# Editing an antibody against a MarR-type protein

The surface this antibody covers combines a helix studded with acidic and basic side chains, a nearby arginine, and a loop of small residues leading into another helix. It belongs to an HTH marR-type domain-containing protein, and the binder is an Fv, a pair of heavy and light variable domains. All structures and changes in binding described here are computed, and none is measured.

Target sequence: MTEDPVDRIVLQWRRERPDLDPSPMGIFGRIYRIARLMGDRMEEVHGAHGLGRGEFDVLATLRRAGEPYTLSPKAITATLMLTSGGMTGRLDRLERAALIVRAPDPDDRRALRVSLTAQGLQVIDEAVAAGLGPQHEALAALPEEDRERLGALLRTLLGELE

Starting antibody: VH: EVQLVESGGGLVQPGGSLRLSCAASGFNFKYDRMTWVRQAPGKGLEWVSYINISGRLTYYADSVKGRFTISRDNSKNTLYLQMNSLRAEDTAVYYCARDEQYFNVFPLDVWGQGTLVTVSS VL: DIQMTQSPSSLSASVGDRVTITCQASQDIDSELNWYQQKPGKAPKLLIYDASKLHTGVPSRFSGSGSGTDFTFTISSLQPEDIATYYCQQYEVHPRTFGQGTKVEIK

This is the structural model for those sequences.
């Protein structure tokens, strides 16, 4: 039986404050450490494709939207999964890298739309595929049933906090 | 209790080499990204290098690229900066800093005291 | 790289004065900006994070505001111990770039 660092923290709190139930620290402490470690692995993968976290998140959002891989800046902001940050700066960097283009919306000439270029599509498709490797590897210790159960539990918790 | 302590600075001739160390205590070093920042005498702060948790992703300022190597040994809670082909303009106090962002932790929120590197004949 | 431009490069003010330092980023960084105080011979000390949030233990006379590209750091009533150089620093991307610094002196 192996104790991890989070178990030690919980045990310390049980000793110092026996009047409190520190068991939630066990859950959130592990979520927190997992998010940091996976974030680091994802940074390595995205960095190998020339992408920071913010840039990846924008490209992935456009890619998930389906053909013609086009959204307004507002719609991109509303559907980012991983990051907050300066949207205009991210779009400027991605456009300078020729991974997106910005153009007037054909249905409203005062609005802008953001689209993946062919190069942007290639880069994000490669980065997404590469990023799944470390994720599958991290989950390998869990049987498929447990992965599904964990996903469902995290969905419930996320819904409560949002 | 969170501490970073730099060492390894000193006087070195141009073209020489030094290895700086940064010893971490009071936090779990192997979960934190790290950065080196330097400050030439009477000058501002200049970012030097970054390293991720695993040590496989590194970035360097153009002024040191190809001459400096950042590394880490997570088993020893130690960050390193190998400085080769040193020049007079590398004369500075070198700081290590924690470069993480998560709940209640912000990039470069914890700094060491600095170690002086002087490059002079 | 995102350039950070501070203004002024130095200033001199009396005890009790309101001091204002500005920082401009070359790209939109939302609120991913820190302010540091550095006293001579010492390492930089974090004062303000996330553009406007006061770090633990920092006196309330220090404040920050702004988002996007334009940021302001304020000392509401300058004290003798506030003699230092102040730096802004962005953390939207790597490298984590700094402003050139603002030296604050007492008249």
């Amino acid at each position: 039986m192996t104790e991890d660092p989070v178990d030690r923290i919980v045990l310390q709190w049980r000793r110092e404050r026996p009047d409190l139930d520190p068991s939630p620290m066990g859950i959130f402490g592990r979520i927190y450490r997992i998010a940091r470690l996976m974030g680091d692995r994802m940074e390595e993968v995205h960095g190998a494709h020339g992408l920071g976290r913010g840039e990846f998140d924008v490209l992935a959002t456009l890619r998930r939207a389906g053909e013609p891989y086009t959204l307004s800046p507002k719609a991109i902001t509303a559907t980012l999964m991983l990051t907050s940050g300066g949207m205009t700066g991210r779009l400027d960097r991605l456009e300078r890298a020729a991974l997106i283009v910005r153009a007037p919306d054909p249905d409203d000439r005062r609005a802008l739309r953001v689209s993946l270029t062919a190069q942007g599509l290639q880069v994000i498709d490669e980065a997404v595929a590469a990023g799944l490797g470390p994720q599958h590897e991290a989950l390998a210790a869990l049987p498929e049933e447990d992965r599904e159960r964990l996903g469902a539990l995290l969905r419930t918790l996320l819904g409560e906090l949002e | 209790e969170v501490q970073l302590v730099e060492s390894g600075g000193g006087l070195v001739q141009p073209g020489g080499s030094l290895r700086l160390s940064c010893a971490a205590s009071g936090f779990n070093f192997k979960y934190d990204r790290m950065t080196w920042v330097r400050q030439a005498p009477g000058k501002g702060l200049e970012w030097v290098s970054y390293i991720n948790i695993s040590g496989r992703l590194t970035y360097y300022a153009d002024s040191v690229k190809g001459r400096f190597t950042i590394s880490r040994d997570n088993s020893k809670n130690t960050l390193y900066l190998q400085m080769n082909s040193l020049r007079a303009e590398d004369t500075a106090v070198y700081y290590c800093a924690r470069d993480e962002q998560y709940f209640n932790v912000f990039p470069l929120d914890v700094w060491g005291q600095g170690t002086l590197v002087t490059v002079s004949s | 790289d995102i350039q950070m431009t501070q203004s002024p490069s130095s200033l001199s003010a009396s005890v009790g004065d309101r001091v204002t330092i500005t920082c401009q980023a070359s790209q939109d960084i939302d609120s991913e900006l820190n302010w540091y105080q550095q006293k001579p011979g010492k390492a930089p000390k974090l004062l303000i994070y996330d553009a406007s949030k006061l770090h633990t233990g920092v006196p309330s006379r220090f404040s920050g505001s702004g988002s996007g590209t334009d940021f302001t750091f304020t000392i509401s009533s300058l004290q003798p111990e506030d003699i230092a150089t102040y730096y802004c620093q962005q953390y939207e991307v790597h490298p984590r770039t700094f402003g050139q610094g603002t030296k604050v002196e007492i008249k």

Antibody residues carry H: for the heavy chain or L: for the light, and target residues have no prefix. Numbering is sequential along each chain, not by an antibody scheme. The charged helix includes Arg36, Asp40, Glu43 and Glu44, the nearby arginine is Arg53, and the loop spans Thr83 to Gly86.

Each round edits the running best, initially the starting antibody. That design has no reliable predicted placement on the target, so its contacts are unknown.

1. What do H:Ser54His and L:Asp30Val do together? They put a ring in CDR-H2 and replace an acid in CDR-L1 with a branched hydrocarbon. The result is a predicted loss. The antibody's placement stays uncertain, so contacts cannot say which edit is responsible.

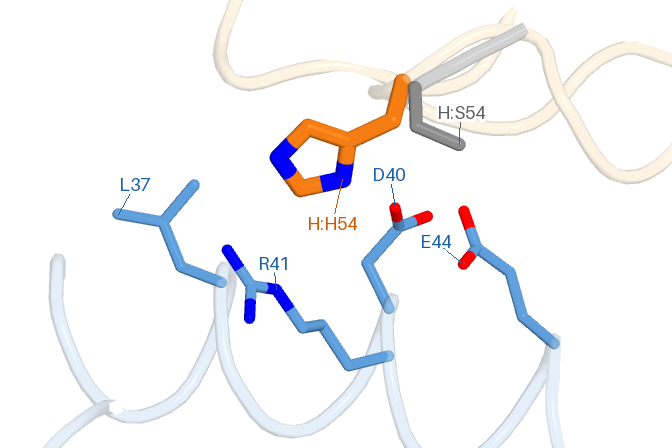
H:Ser54His near target Leu37, Asp40, Arg41 and Glu44, with the old side chain gray, the new one orange and target residues blue. Here and below, any dashes link polar atoms that lie close in one sampled model; the text goes by what most predictions agree on, which may be fewer bonds.

2. How does the antibody respond to H:Arg33Asn with H:Phe103Trp? CDR-H1 gives up a positive charge, and CDR-H3 gets a larger ring. The pair is expected to hurt binding. There is still no dependable model of the complex to explain why.

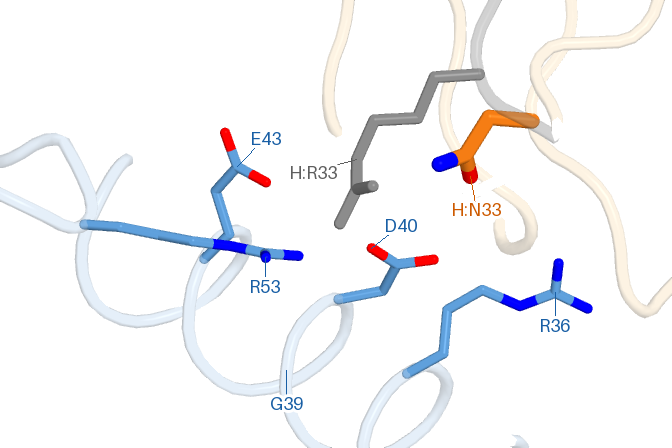
H:Arg33Asn with target Arg36, Gly39, Asp40, Glu43 and Arg53.

3. What about H:Phe103Tyr alone? This keeps the CDR-H3 ring and adds a hydroxyl. Predicted binding is about the same, and the placement remains unresolved. The running best keeps its phenylalanine.

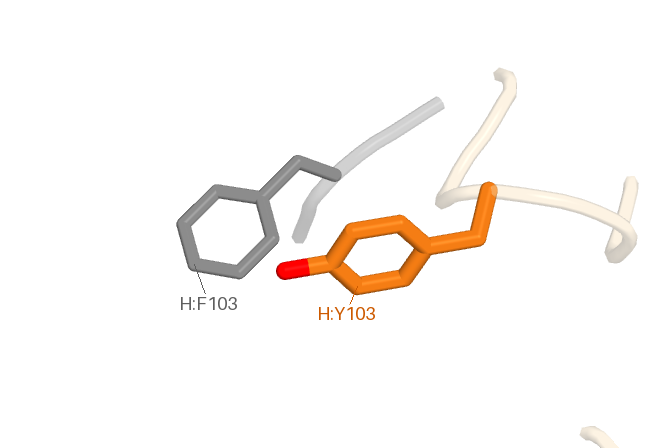
H:Phe103Tyr, with the old binder laid onto the new pose and no target residue near enough to draw.

4. Where do H:Tyr31His and H:Ile53Ser lead? Both shrink a side chain and make it more polar, in CDR-H1 and CDR-H2 respectively. They are predicted to weaken binding. Lost hydrophobic surface could matter, but without a settled pose that is a guess.

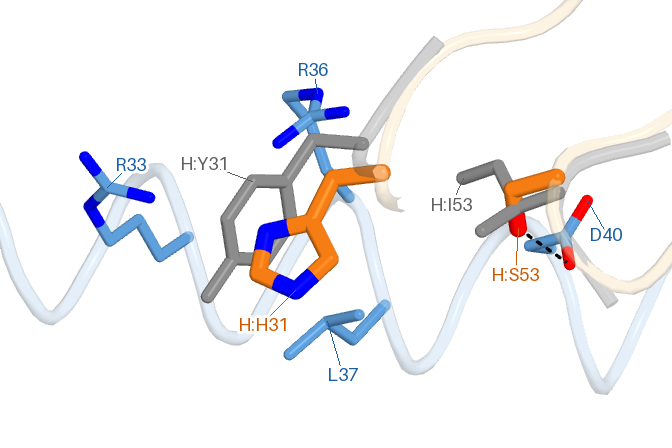
H:Tyr31His and H:Ile53Ser beside target Arg33, Arg36, Leu37 and Asp40.

5. What happens with H:Tyr50Lys and H:Tyr59Lys? Aromatic rings at either end of CDR-H2 become flexible, positively charged chains. This brings a predicted loss. Neither version docks convincingly, so no particular contact accounts for it.

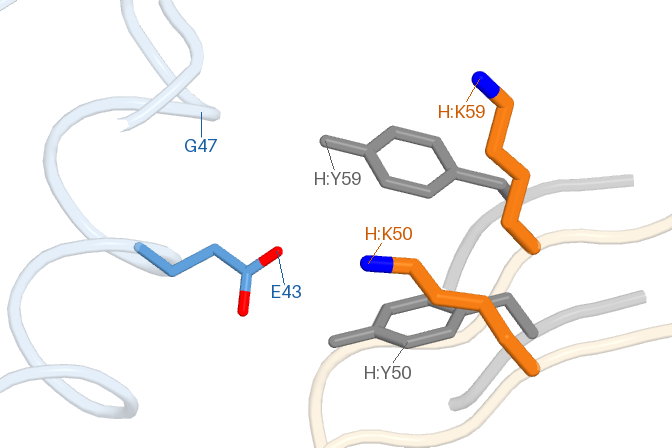
H:Tyr50Lys and H:Tyr59Lys with target Glu43 and Gly47.

6. How does H:Arg56Leu fare? It exchanges a positive charge in CDR-H2 for a shorter, hydrophobic side chain. Binding is predicted to weaken. This edit comes alone, so arginine appears preferable to leucine here, though the uncertain pose leaves the reason open.

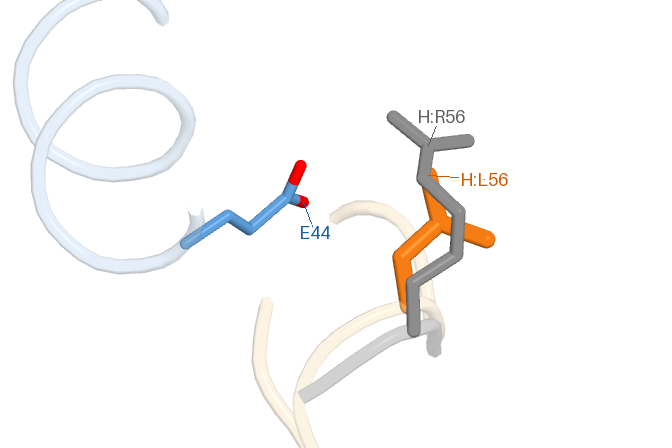
H:Arg56Leu near target Glu44.

7. What follows from L:Asp30Gly? It removes a CDR-L1 side chain whose contacts are unknown. The edit gives a predicted gain and enters the running best. The antibody now has a credible pose, with L:Gly30 brushing Ser84, Gly85 and Gly86. Glycine's small size and flexible backbone may let the two loops approach closely, which the valine in round 1 might not allow.

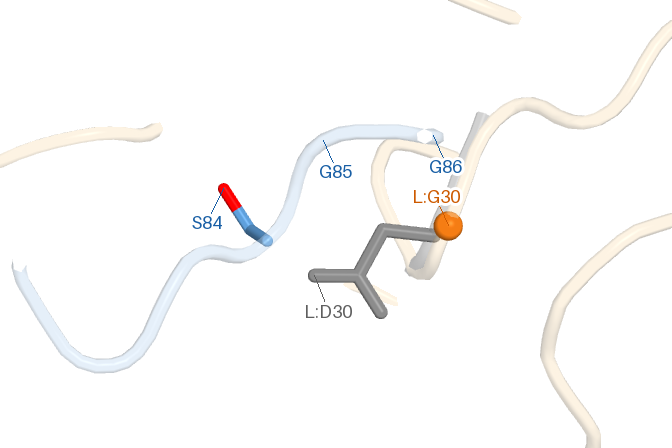
L:Asp30Gly beside target Ser84, Gly85 and Gly86.

8. What comes of pairing H:Tyr59Lys with L:Asp50Tyr? The heavy-chain tyrosine grazes Gly47, and the CDR-L2 aspartate lightly touches Ser84. The combination is expected to hurt. Neither replacement holds a steady contact, while L:Ser31 loses its hydrogen bonds to the Ser84 backbone and L:Glu32 its salt bridge to Arg53. The new ring may displace CDR-L1, although H:Tyr59Lys is part of a predicted loss in round 5 too.

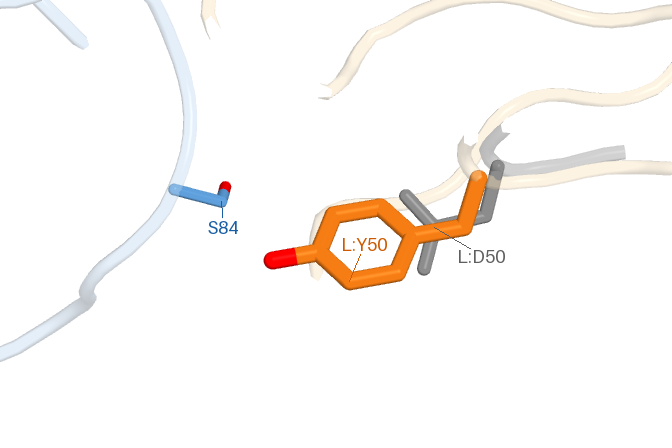
L:Asp50Tyr near target Ser84.

9. How do H:Ile53Met and H:Ser54Arg affect CDR-H2? Both old residues hydrogen-bond to Asp40 through their backbones; the isoleucine also rests against it, and the serine bonds to Glu44. The pair is predicted to strengthen binding and is carried forward. H:Met53 keeps the Asp40 contacts and reaches Arg36, while H:Arg54 forms a salt bridge with Glu44 and lies against the like-charged Arg41. H:Arg56 loses its own Glu44 bridge, and H:Tyr31 leaves Arg33. The longer side chains may cover the helix better, but their contributions cannot be separated.

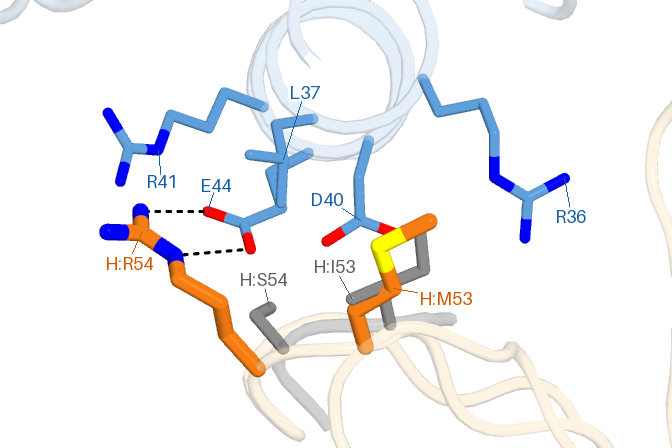
H:Ile53Met and H:Ser54Arg with target Arg36, Leu37, Asp40, Arg41 and Glu44.

10. What is the effect of H:Leu57His with H:Glu100Asp? The CDR-H2 leucine lies against Glu43 and Glu44, and the CDR-H3 glutamate forms a salt bridge with Arg36. The outcome is a predicted loss. Both new residues keep those contacts, and histidine adds Gly47, but H:Asn104 leaves Leu82 and H:Phe106 leaves Arg53. Perhaps the shorter acid pulls CDR-H3 out of position to hold its bridge, or the histidine shifts the fit.

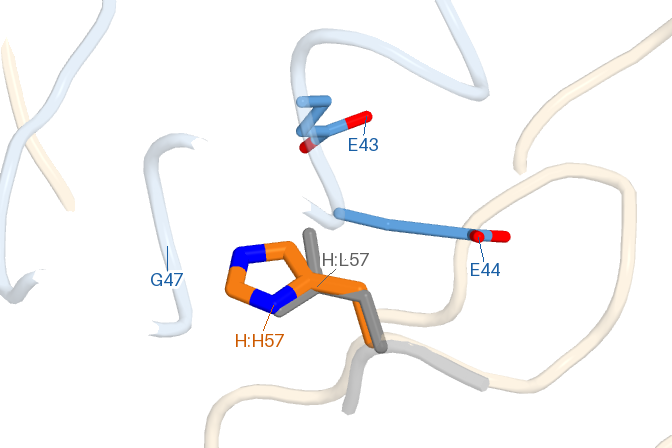
H:Leu57His with target Glu43, Glu44 and Gly47.

11. What do H:Tyr50Asn and H:Met53Arg make of the helix contacts? The tyrosine leans on Glu43 and hydrogen-bonds to it, while the methionine lies across Arg36 and Asp40, its backbone bonded to the latter. The predicted loss is large, and the pose becomes unreliable. Asparagine may be too short to reach Glu43, and the new arginine may repel Arg36.

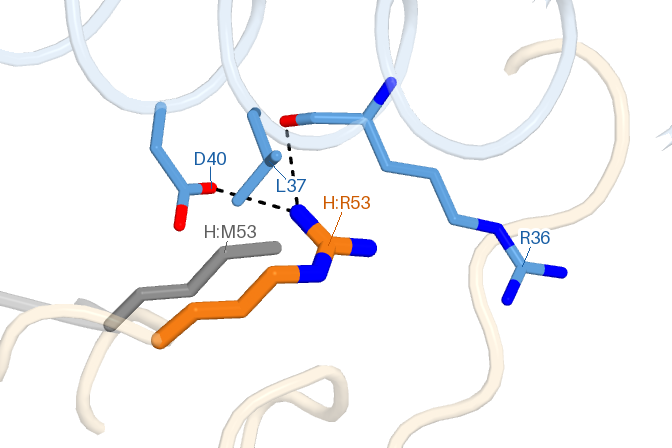
H:Met53Arg near target Arg36, Leu37 and Asp40.

12. Does H:Asn28Thr make a difference? This CDR-H1 asparagine only skims the target's Arg33. Predicted binding hardly moves, and the edit is not kept. Threonine makes no lasting contact, which suggests the original touch contributes little.

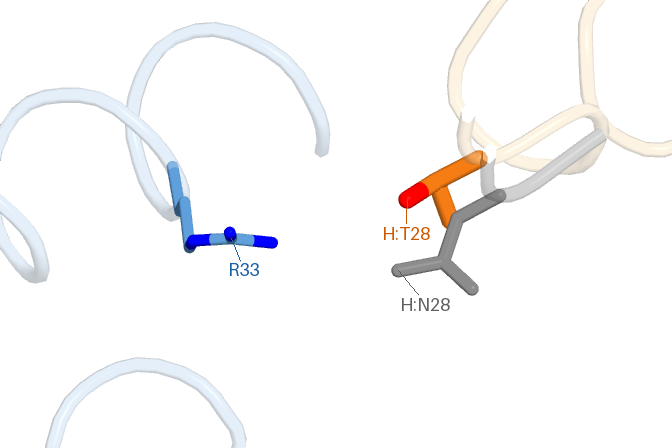
H:Asn28Thr near target Arg33.

13. How does H:Arg33Tyr play out? The arginine forms salt bridges with both Asp40 and Glu43. Replacing it is expected to hurt. Tyrosine rests on Asp40 and hydrogen-bonds to it, but H:Tyr50 loses its hold on Glu43 and H:Met53 its backbone bond to Asp40. A positive charge between the acids probably anchors the neighbouring contacts too, consistent with the predicted loss involving asparagine in round 2.

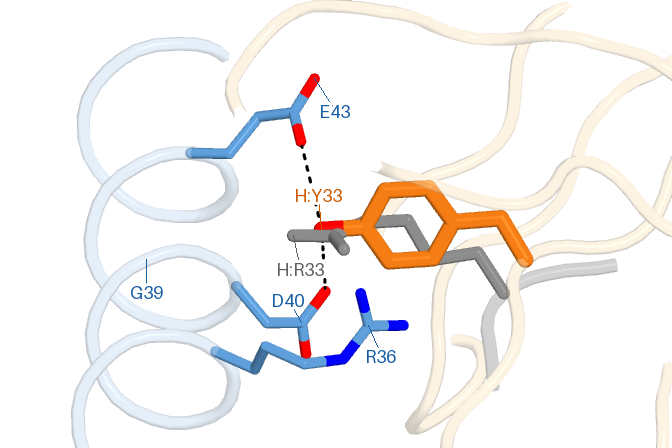
H:Arg33Tyr with target Arg36, Gly39, Asp40 and Glu43.

14. What results from H:Asp32Tyr and H:Asn104Asp? The CDR-H1 aspartate has a salt bridge to Arg36, and the CDR-H3 asparagine sits against Arg53 and Leu82. Together the edits yield a predicted gain and join the running best. H:Tyr32 only brushes Arg36, while H:Asp104 stays on Leu82, gives up its packing against Arg53 and hydrogen-bonds to Ser84. That bond might offset the lost bridge, but the contacts do not clearly explain the result.

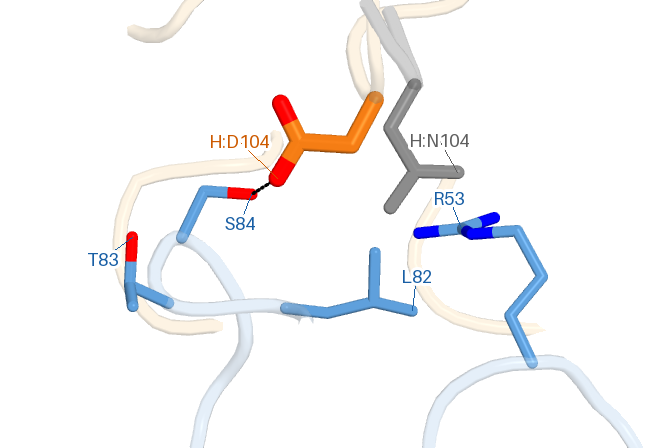
H:Asn104Asp with target Arg53, Leu82, Thr83 and Ser84.

15. What if the CDR-H2 arginine moves over, through H:Met53Arg and H:Arg54Ser? Both old residues bond to Asp40 by their backbones; the methionine also rests on it, and the arginine lies along Arg41 and pairs with Glu44. Binding is predicted to weaken sharply, and the antibody no longer has a trustworthy placement. Serine at H:54 supports a pose in round 7, so suspicion falls on H:Met53Arg, shared with round 11, though it is never tried alone.

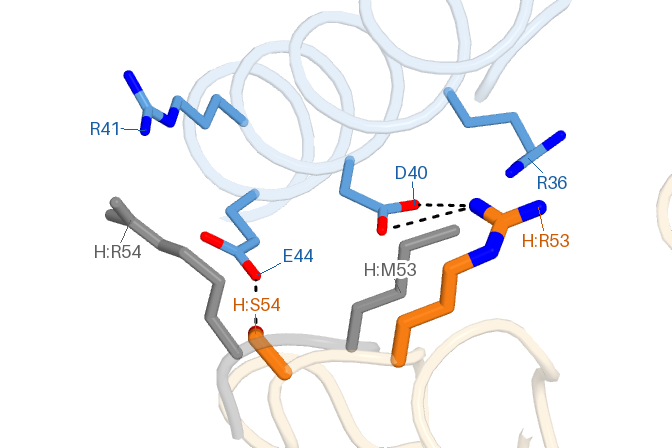
H:Arg54Ser and H:Met53Arg with target Arg36, Asp40, Arg41 and Glu44.

16. What does H:Val105Ser change? This CDR-H3 valine has no consistent contact with the target. The edit is expected to help and becomes part of the running best. Serine makes no steady contact either, but the H:Asp104 backbone gains a hydrogen bond to Arg53 as the L:Tyr91 backbone loses one, and L:Asp28 bonds to the Gly89 backbone. The effect looks indirect, perhaps because a smaller, polar residue lets the loop settle differently.

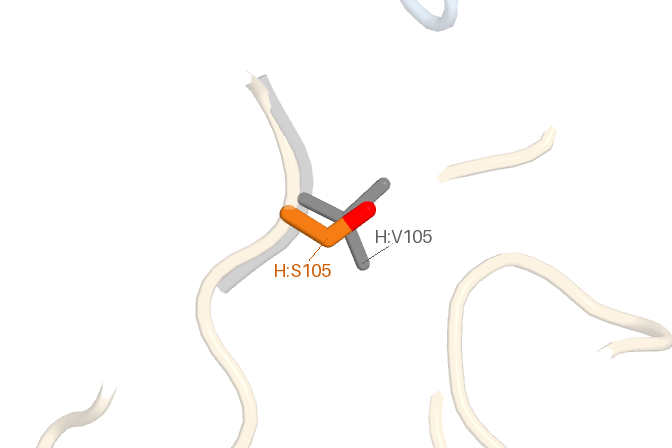
H:Val105Ser, with no target residue close enough to draw.

17. What happens on restoring the amide with H:Asp104Asn? The aspartate hydrogen-bonds to Ser84 and, through its backbone, to Arg53. Predicted binding is essentially unchanged, so aspartate stays. Asparagine keeps the backbone bond and trades Ser84 for contact with Leu82, while L:Tyr91 regains its bond to Arg53. The charge seems dispensable, hinting that H:Asp32Tyr matters in round 14, although the neighbouring residue has since changed.

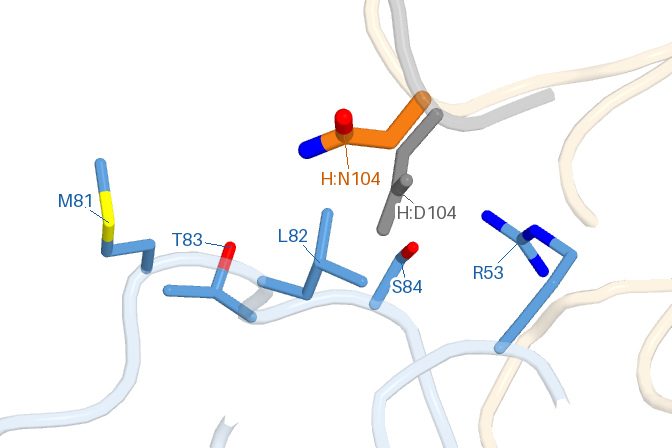
H:Asp104Asn with target Arg53, Met81, Leu82, Thr83 and Ser84.

The best design overall comes from round 16 and carries L:Asp30Gly, H:Asp32Tyr, H:Ile53Met, H:Ser54Arg, H:Asn104Asp and H:Val105Ser. It shows a large predicted gain over the start, with a confidently modelled interface.

Final antibody: VH: EVQLVESGGGLVQPGGSLRLSCAASGFNFKYYRMTWVRQAPGKGLEWVSYINMRGRLTYYADSVKGRFTISRDNSKNTLYLQMNSLRAEDTAVYYCARDEQYFDSFPLDVWGQGTLVTVSS VL: DIQMTQSPSSLSASVGDRVTITCQASQDIGSELNWYQQKPGKAPKLLIYDASKLHTGVPSRFSGSGSGTDFTFTISSLQPEDIATYYCQQYEVHPRTFGQGTKVEIK

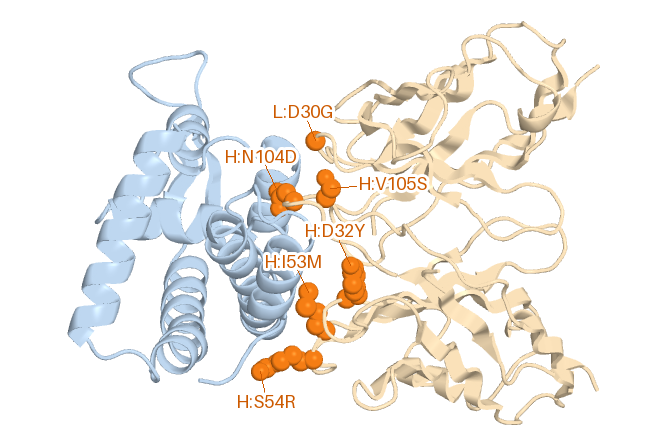
The whole final complex, with the target pale blue, the binder pale orange and side chains that differ from the start as orange spheres.

So what does this target want? Along the charged helix, the predictions favor complementary charges backed by close packing. H:Arg33 bridges Asp40 and Glu43, H:Arg54 pairs with Glu44, and H:Glu100 meets Arg36. Around them, H:Tyr50 and H:Asn52 supply hydrogen bonds, while H:Tyr31, H:Met53 and H:Leu57 supply nonpolar surface.

At the target's loop, the predictions favor glycine at L:30, beside L:Ser31 and L:Glu32, which bond to Ser84. Acids face the arginines in the final model: L:Glu32 at Arg53, and L:Glu92 at Arg90 and Arg93, though neither is tested by an edit. In CDR-H3, serine is preferred to valine at H:105, either aspartate or asparagine suits H:104, and H:Phe106 rests against Arg53.

The predictions argue against replacing H:Arg33 and against leucine at H:56. On the evidence of paired edits only, they also disfavor arginine at H:53, lysine at H:59 and giving up the ring at H:50. Above all, they favor edits that leave the surrounding interface intact, since a residue can keep its own contacts while its neighbours lose theirs.